# Fitting a minibinder to a TlpA family protein

A protein surface built largely from loops, with greasy, polar and charged groups side by side, poses a problem of balance. A binder must cover nonpolar surface while replacing the hydrogen bonds that polar groups give up on leaving water. Here that surface belonged to a TlpA disulfide reductase family protein from Pseudoalteromonas, possibly a single domain of it, and the binder had 63 residues. All structures and binding effects were computed rather than measured.

Target sequence: MKRYYAVIYSLLLIGLTHNACYASQLIKPLVLNTIQGKTIHTQNKITYLKFWATWCRYCIEEMPHLQKTANTKREQTHVVSINVGLNQSPQLVSRFLSQYNYTFPTVFDDGSLVERFKITGTPTHIIIDKQGNIIHRSALLTDELKAKLLDLTTQGQHHE

Starting binder: MAERFDFRVRFRRKSGKFTAETLRALFEQFLDQSGDLRPGRELVKSLAESGKYSEVALEARPA

Co-folded model of the target and the binder:
């Protein structure tokens, strides 16, 4: 008497795994309280955020470009610096900005923006469109980012 | 060249917004840039004094 072998056919259930590509999560409008005493509402506006700290050398090297972008931006665009609030103080940040004559709007974060945008290093650059899509994220001020920022200024448009 | 360090940041959150993950990541960058632990001790004191965190400790060891 001879028995077996049972060949176990694993039925490969080809499950149609729909790609779990979420529709990208939209960033809800932000209300940003600056250390200069102004409140910025991002609803229906393009918003450029730069996360930084005074101890971040690359951040500091990029500051002249940030100031130029802030000076030349279109009215419907926000340019906002976000100080990450780690080993920082509002007073330290205010003195730094004053010492170098920087006037761009600056938020001193309590951790809320760092956590919301999952900031694990500085600098971090984020552009959010009017619909709340993140259309740019990079660690450094790349040539690609410079080109995008130029398009947000009065200097970069051929169509008005 | 600065020596490499392994860091342990320990704290209990009360009303504070930083998670351990993001605080550790940013603080490691800060220490790598500074090469000095004095600002790290000031951070631990500031977090502890804020009332937003408890059991705050920083330990740095050679990697």
């Amino acid at each position: 008497m001879k028995r077996y072998y049972a060949v176990i056919y694993s039925l490969l259930l080809i499950g149609l795994t729909h790609n779990a590509c979420y529709a990208s999560q939209l960033i809800k409008p932000l209300v940003l309280n600056t250390i200069q005493g102004k409140t910025i509402h991002t609803q229906n506006k393009i918003t450029y955020l730069k996360f930084w700290a005074t101890w971040c050398r690359y951040c500091i090297e990029e500051m002249p470009h940030l100031q130029k972008t802030a000076n030349t931006k279109r009215e419907q665009t926000h340019v906002v610096s976000i100080n990450v609030g780690l080993n920082q103080s509002p007073q330290l940040v205010s003195r730094f900005l004053s010492q170098y004559n920087y006037t761009f709007p600056t938020v001193f974060d309590d951790g809320s923006l760092v956590e919301r945008f999952k900031i694990t290093g500085t600098p971090t650059h984020i552009i959010i469109d009017k619909q709340g899509n993140i259309i740019h994220r990079s660690a450094l001020l790349t040539d690609e980012l410079k080109a995008k920022l130029l398009d947000l200024t009065t200097q970069g448009q051929h169509h008005e | 060249m600065a020596e490499r360090f392994d860091f342990r940041v320990r704290f209990r959150r009360k009303s504070g917004k930083f998670t351990a993950e993001t605080l550790r990541a940013l603080f490691e960058q800060f220490l790598d840039q500074s090469g000095d632990l004095r600002p790290g001790r000031e951070l631990v004191k500031s977090l502890a004094e804020s009332g937003k965190y408890s059991e705050v400790a920083l330990e740095a060891r050679p990697a």

The starting binder had no reliably predicted position on the target. Each mutant was made from the best design so far, the incumbent, and compared with it. All swaps were in the binder.

## Mutant 1

Changing phenylalanine 18 to leucine was predicted to hurt binding. The swap replaced an aromatic ring in a binder loop with a smaller, branched side chain. Neither version docked convincingly, so no contact could explain the loss, and the starting design remained the incumbent.

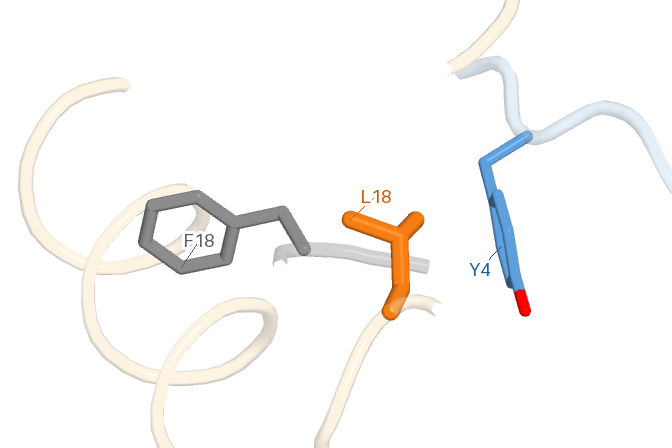
Phenylalanine 18 to leucine near target Tyr4, with the old binder laid onto the new pose, the old side chain gray, the new one orange and target residues blue. The close-ups each come from a single predicted structure, whose polar contacts are dashed; the text counts only contacts that most of the models share.

## Mutant 2

After phenylalanine 18 to leucine together with leucine 43 to tyrosine, the predicted affinity was lower. The latter swap put a large, hydroxyl-bearing ring on the binder's second helix. The pose stayed uncertain, leaving no contacts to interpret, and both swaps were discarded.

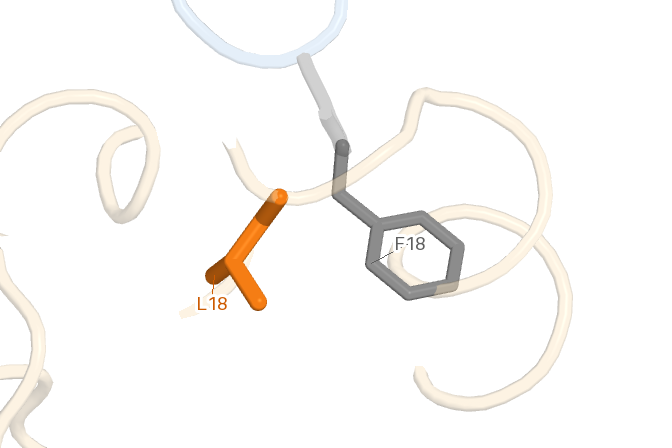
Phenylalanine 18 to leucine, with the old binder laid onto the new pose and no target residue near enough to draw.

## Mutant 3

Lysine 17 to glutamate had an unfavorable computed effect on binding. It turned a positive charge in the binder's loop negative, but without a dependable pose no target partner could be identified. Lys17 stayed.

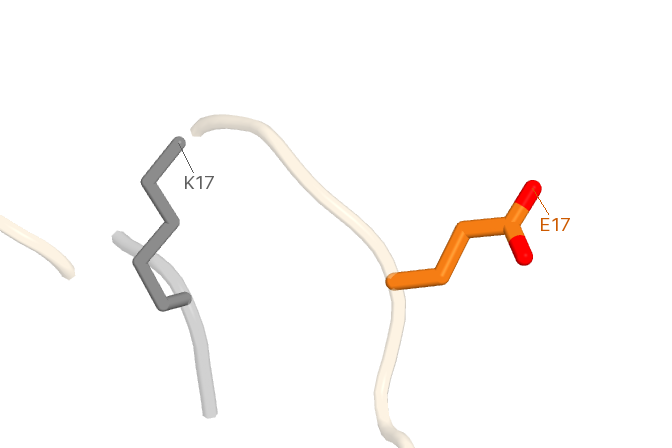
Lysine 17 to glutamate, with the old binder laid onto the new pose and no target residue within drawing range.

## Mutant 4

The change of phenylalanine 30 to tryptophan was roughly neutral for predicted binding. A larger ring on the binder's first helix offered more surface to bury, yet the model still could not place the binder with confidence. The incumbent stood.

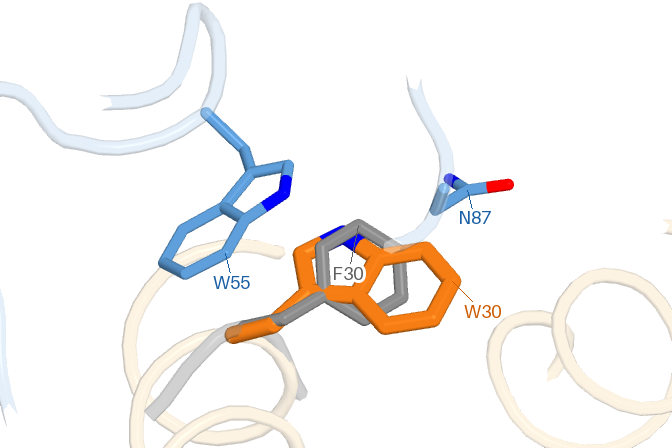
Phenylalanine 30 to tryptophan beside target Trp55 and Asn87.

## Mutant 5

After threonine 19 to serine, the modelled affinity was higher, and a confident pose emerged. Binder Ser19, a loop residue, hydrogen-bonded to target Glu115 through both its backbone and its side chain.

A carboxylate readily accepts such bonds from an amide NH and a hydroxyl. Threonine also has a hydroxyl, so the gain perhaps came from losing its methyl group, which may have restricted the loop or crowded the approach. This mutant became the incumbent.

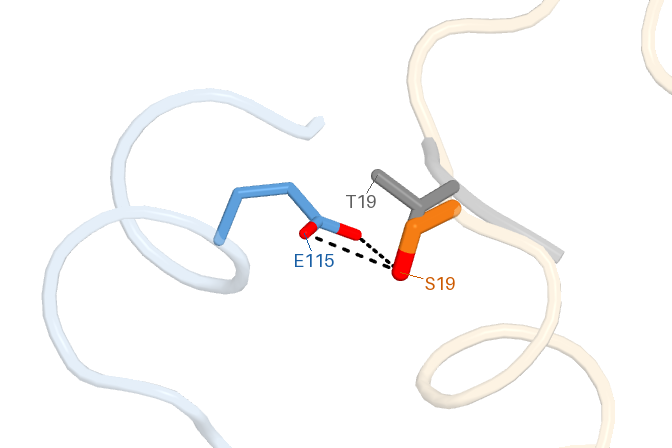
Threonine 19 to serine beside target Glu115.

## Mutant 6

The computed effect of leucine 26 to phenylalanine was unfavorable. Leu26, on the binder's first helix, had rested against target Val84 and Gly121, whereas the mutant had no trustworthy pose. The larger ring may have been hard to accommodate among the binder side chains then surrounding it. The swap was dropped.

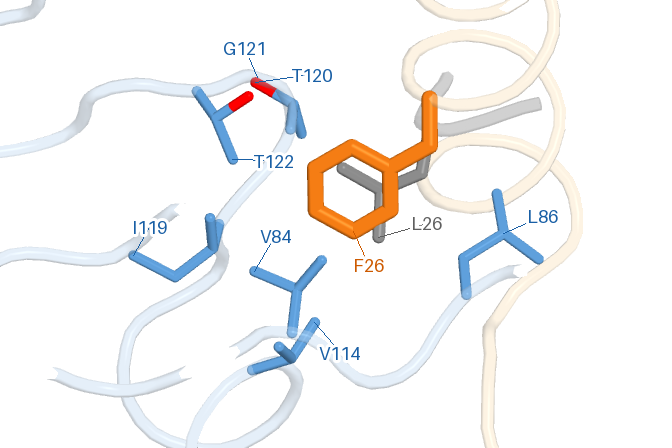
Leucine 26 to phenylalanine among target Val84, Leu86, Val114 and Ile119 to Thr122.

## Mutant 7

Changing phenylalanine 30 to leucine made little predicted difference to binding. Both side chains lay against target Trp55 and Asn87, suggesting that this contact did not require an aromatic ring. Elsewhere, binder Gln33 lost a backbone hydrogen bond to target Arg57, and binder Leu43 no longer packed against Asn87. The incumbent kept Phe30.

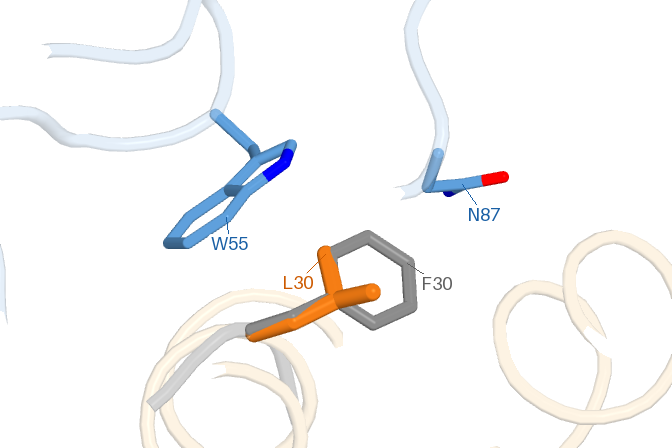
Phenylalanine 30 to leucine beside target Trp55 and Asn87.

## Mutant 8

After leucine 26 to tyrosine, the predicted affinity was far lower. The leucine's contacts with target Val84 and Gly121 gave way to an uncertain pose. Tyrosine fared worse than phenylalanine had in the same background, plausibly because it added to the ring's bulk a hydroxyl that was costly to bury in a greasy patch. Leu26 stayed.

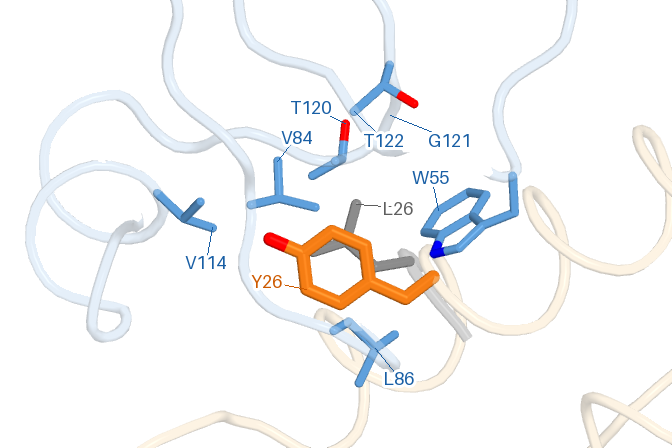
Leucine 26 to tyrosine, laid onto the earlier design's pose, near target Trp55, Val84, Leu86, Val114 and Thr120 to Thr122.

## Mutant 9

Leucine 43 to phenylalanine was computed to be unfavorable for binding. From the second helix, Leu43 had touched target Leu86 and Asn87, but the ring reached only Leu86. Binder Gln33 also lost its backbone hydrogen bond to target Arg57. A flat, rigid ring apparently followed this loop less well than a branched side chain, and the swap was rejected.

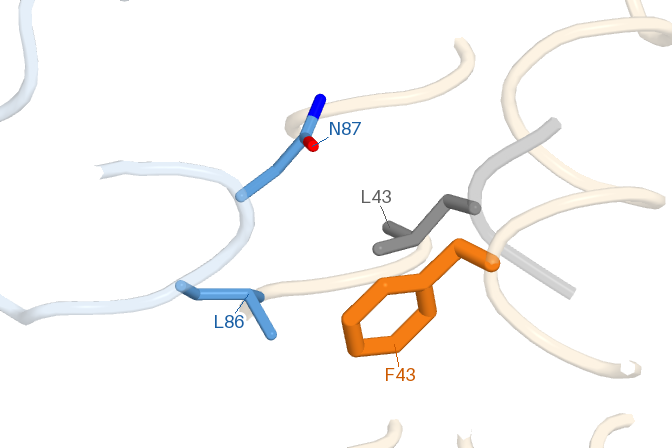
Leucine 43 to phenylalanine beside target Leu86 and Asn87.

## Mutant 10

Changing phenylalanine 30 to histidine along with leucine 43 to histidine was predicted to hurt binding severely. Phe30 had covered target Trp55 and Asn87, and Leu43 had covered Leu86 and Asn87; the mutant could not be placed reliably. Polar imidazoles were probably poor substitutes for this nonpolar cover, although the loss could not be assigned to either swap. Neither was kept.

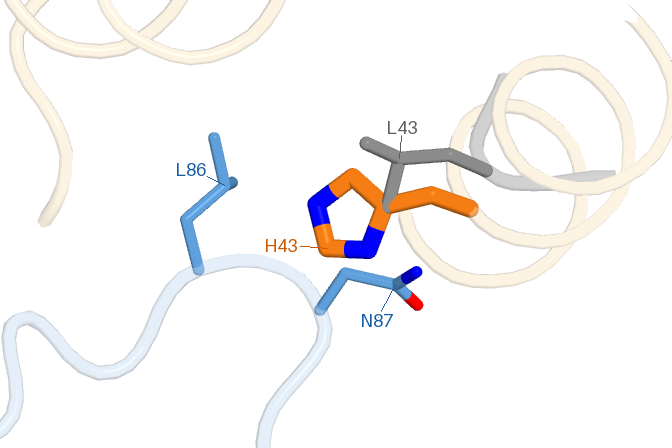
Leucine 43 to histidine, laid onto the earlier design's pose, beside target Leu86 and Asn87.

## Mutant 11

After serine 19 to alanine, the modelled affinity fell sharply, and the pose became uncertain. Alanine kept the backbone NH but lacked the hydroxyl that had bonded to target Glu115. Together with the threonine result, this suggested that the position needed a hydroxyl on a small, unbranched side chain. Ser19 was retained.

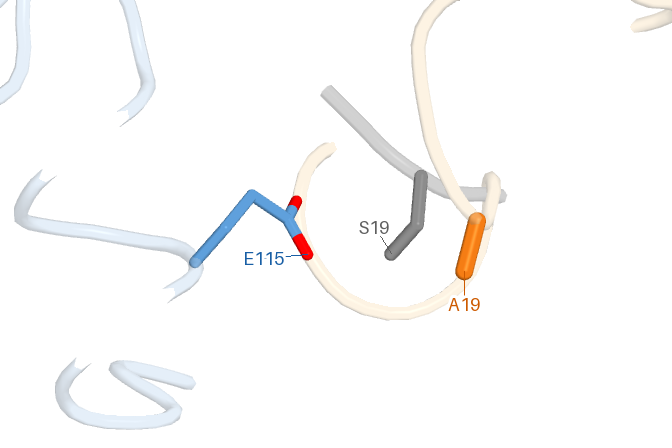
Serine 19 to alanine, laid onto the earlier design's pose, beside target Glu115.

## Mutant 12

Glutamate 28 to alanine, combined with phenylalanine 30 to isoleucine, had a favorable predicted effect. Both lay on the first helix. Position 28 made no lasting target contact before or after, while Ile30 packed against target Trp55 and Asn87 as the ring had.

The contacts changed elsewhere. Binder Phe18 now touched target Asp110, binder Leu26 reached target Leu86, and binder Pro39 formed a backbone hydrogen bond to Asn87, although binder Leu43 lost its packing there. Alanine favors helices and isoleucine is smaller than phenylalanine, so the helix may have settled differently, but neither swap was tested alone. Both entered the incumbent.

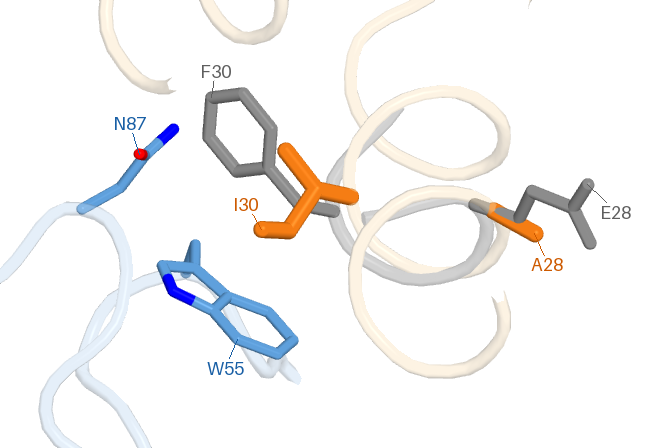
Phenylalanine 30 to isoleucine, made with glutamate 28 to alanine, with target Trp55 and Asn87 drawn.

## Mutant 13

The change of leucine 26 to phenylalanine was now predicted to help binding. Where leucine had touched target Leu86 and Gly121, the ring also met Trp55, Val84, Ile119, Thr120 and Thr122, spanning a largely nonpolar patch. Binder Lys17 gained a salt bridge to target Asp110 and a hydrogen bond to Ser112, and binder Leu43 gained a backbone hydrogen bond to target Asn87.

The same swap had lost in mutant 6, and the backgrounds differed only at positions 28 and 30. One reading was that the smaller Ile30, a helical turn away, left room for the ring. Phe26 was carried forward.

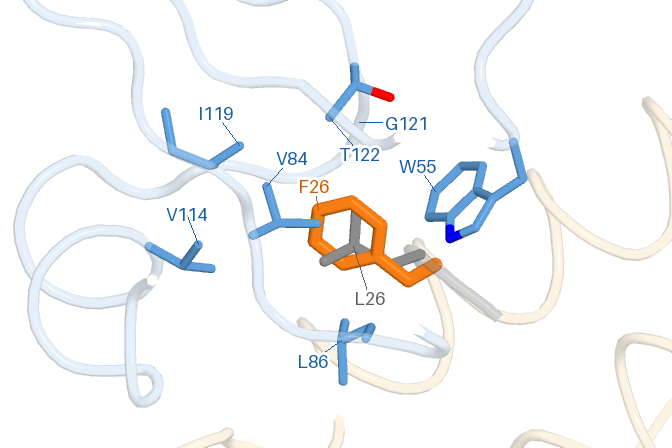
Leucine 26 to phenylalanine among target Trp55, Val84, Leu86, Val114, Ile119, Gly121 and Thr122.

## Mutant 14

After phenylalanine 18 to leucine, the computed affinity was higher. Leucine preserved the contacts with target Leu86, Gly111 and Val114, but touched Glu115 instead of Asp110. Binder Leu23 lost its contact with target Leu86.

This swap had been unfavorable in the starting design, so its benefit evidently depended on context. With Ser19 and Phe26 in place, a smaller nonpolar side chain may have fitted more comfortably. Leu18 joined the incumbent.

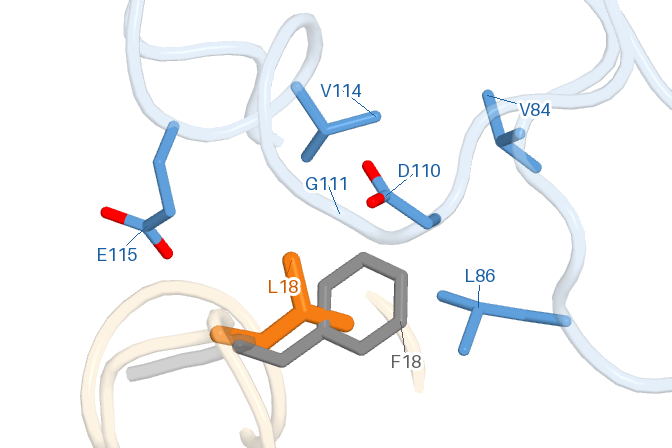
Phenylalanine 18 to leucine near target Val84, Leu86, Asp110, Gly111, Val114 and Glu115.

## Mutant 15

The predicted effect of glutamine 33 to glutamate was strongly unfavorable. Gln33, on the first helix, had only grazed target Trp55, Cys56 and Arg57, yet the mutant lost its well-defined pose. Those light contacts did not explain so large a loss, especially as the arginine might have attracted a negative charge. The cost of stripping water from a carboxylate was one possibility. Gln33 stayed.

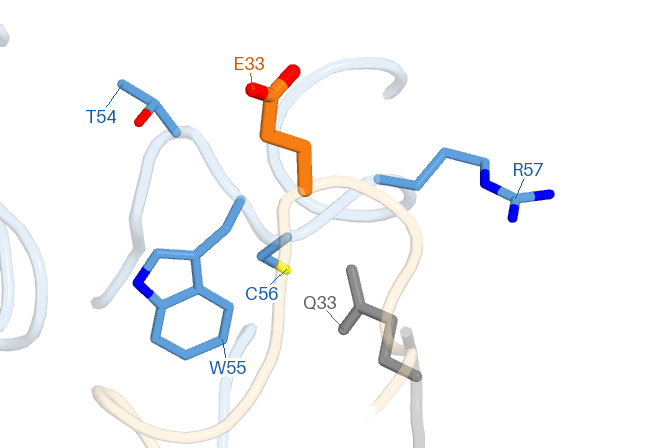
Glutamine 33 to glutamate, laid onto the earlier design's pose, near target Thr54, Trp55, Cys56 and Arg57.

## Mutant 16

Changing glutamate 42 to aspartate was about neutral for modelled binding. Either acid, on the second helix, merely brushed target Asn87, so shortening the side chain while keeping its charge presumably disturbed little. The incumbent kept Glu42.

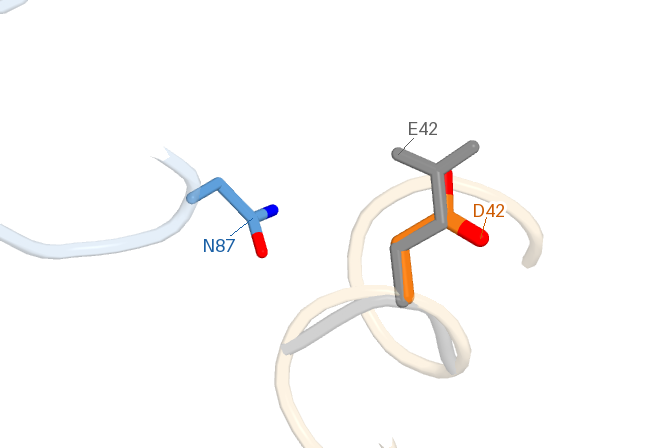
Glutamate 42 to aspartate beside target Asn87.

## What the predictions favored

The best design was mutant 14, which carried Leu18, Ser19, Phe26, Ala28 and Ile30. It had a confidently modelled interface and far better predicted binding than the start.

Final binder: MAERFDFRVRFRRKSGKLSAETLRAFFAQILDQSGDLRPGRELVKSLAESGKYSEVALEARPA

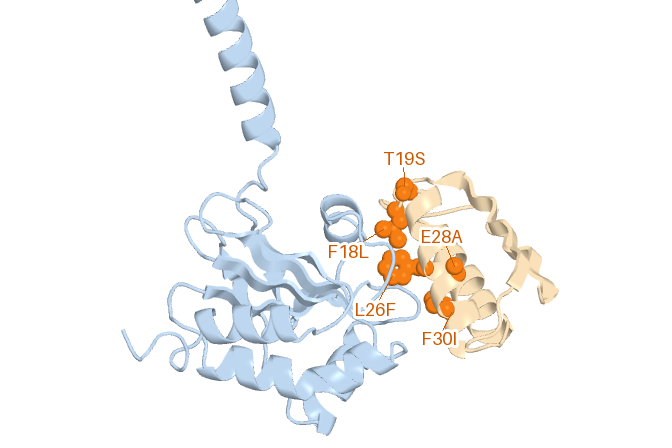
The whole final complex, with the target pale blue, the binder pale orange and side chains that differ from the start as orange spheres.

The predictions favored a nonpolar center. Binder Phe26 spanned target Trp55, Val84, Leu86 and Ile119 to Thr122, but was an improvement only with Ala28 and Ile30 present. Medium-sized aliphatic side chains surrounded it: Leu18 against target Leu86 and Val114, Ile30 against Trp55, and Leu43 against Leu86 and Asn87.

Around that center, the favored design matched the target's polar groups. Binder Ser19 and Thr22 hydrogen-bonded to target Glu115, and binder Lys17 paired with Asp110 and Ser112. Binder Gln29 bonded to target Thr122, while Pro39 and Leu43 made backbone hydrogen bonds to Asn87. Of these, Ser19 had the clearest support, since both threonine and alanine did worse.

The predictions argued against tyrosine at binder position 26, phenylalanine at 43, histidines at 30 and 43 together, and glutamate at 17 or 33, each in the background tested. Overall, they favored a small hydroxyl side chain facing Glu115, a positive charge facing Asp110, and one nonpolar ring in the center with aliphatic neighbors compact enough to let it fit.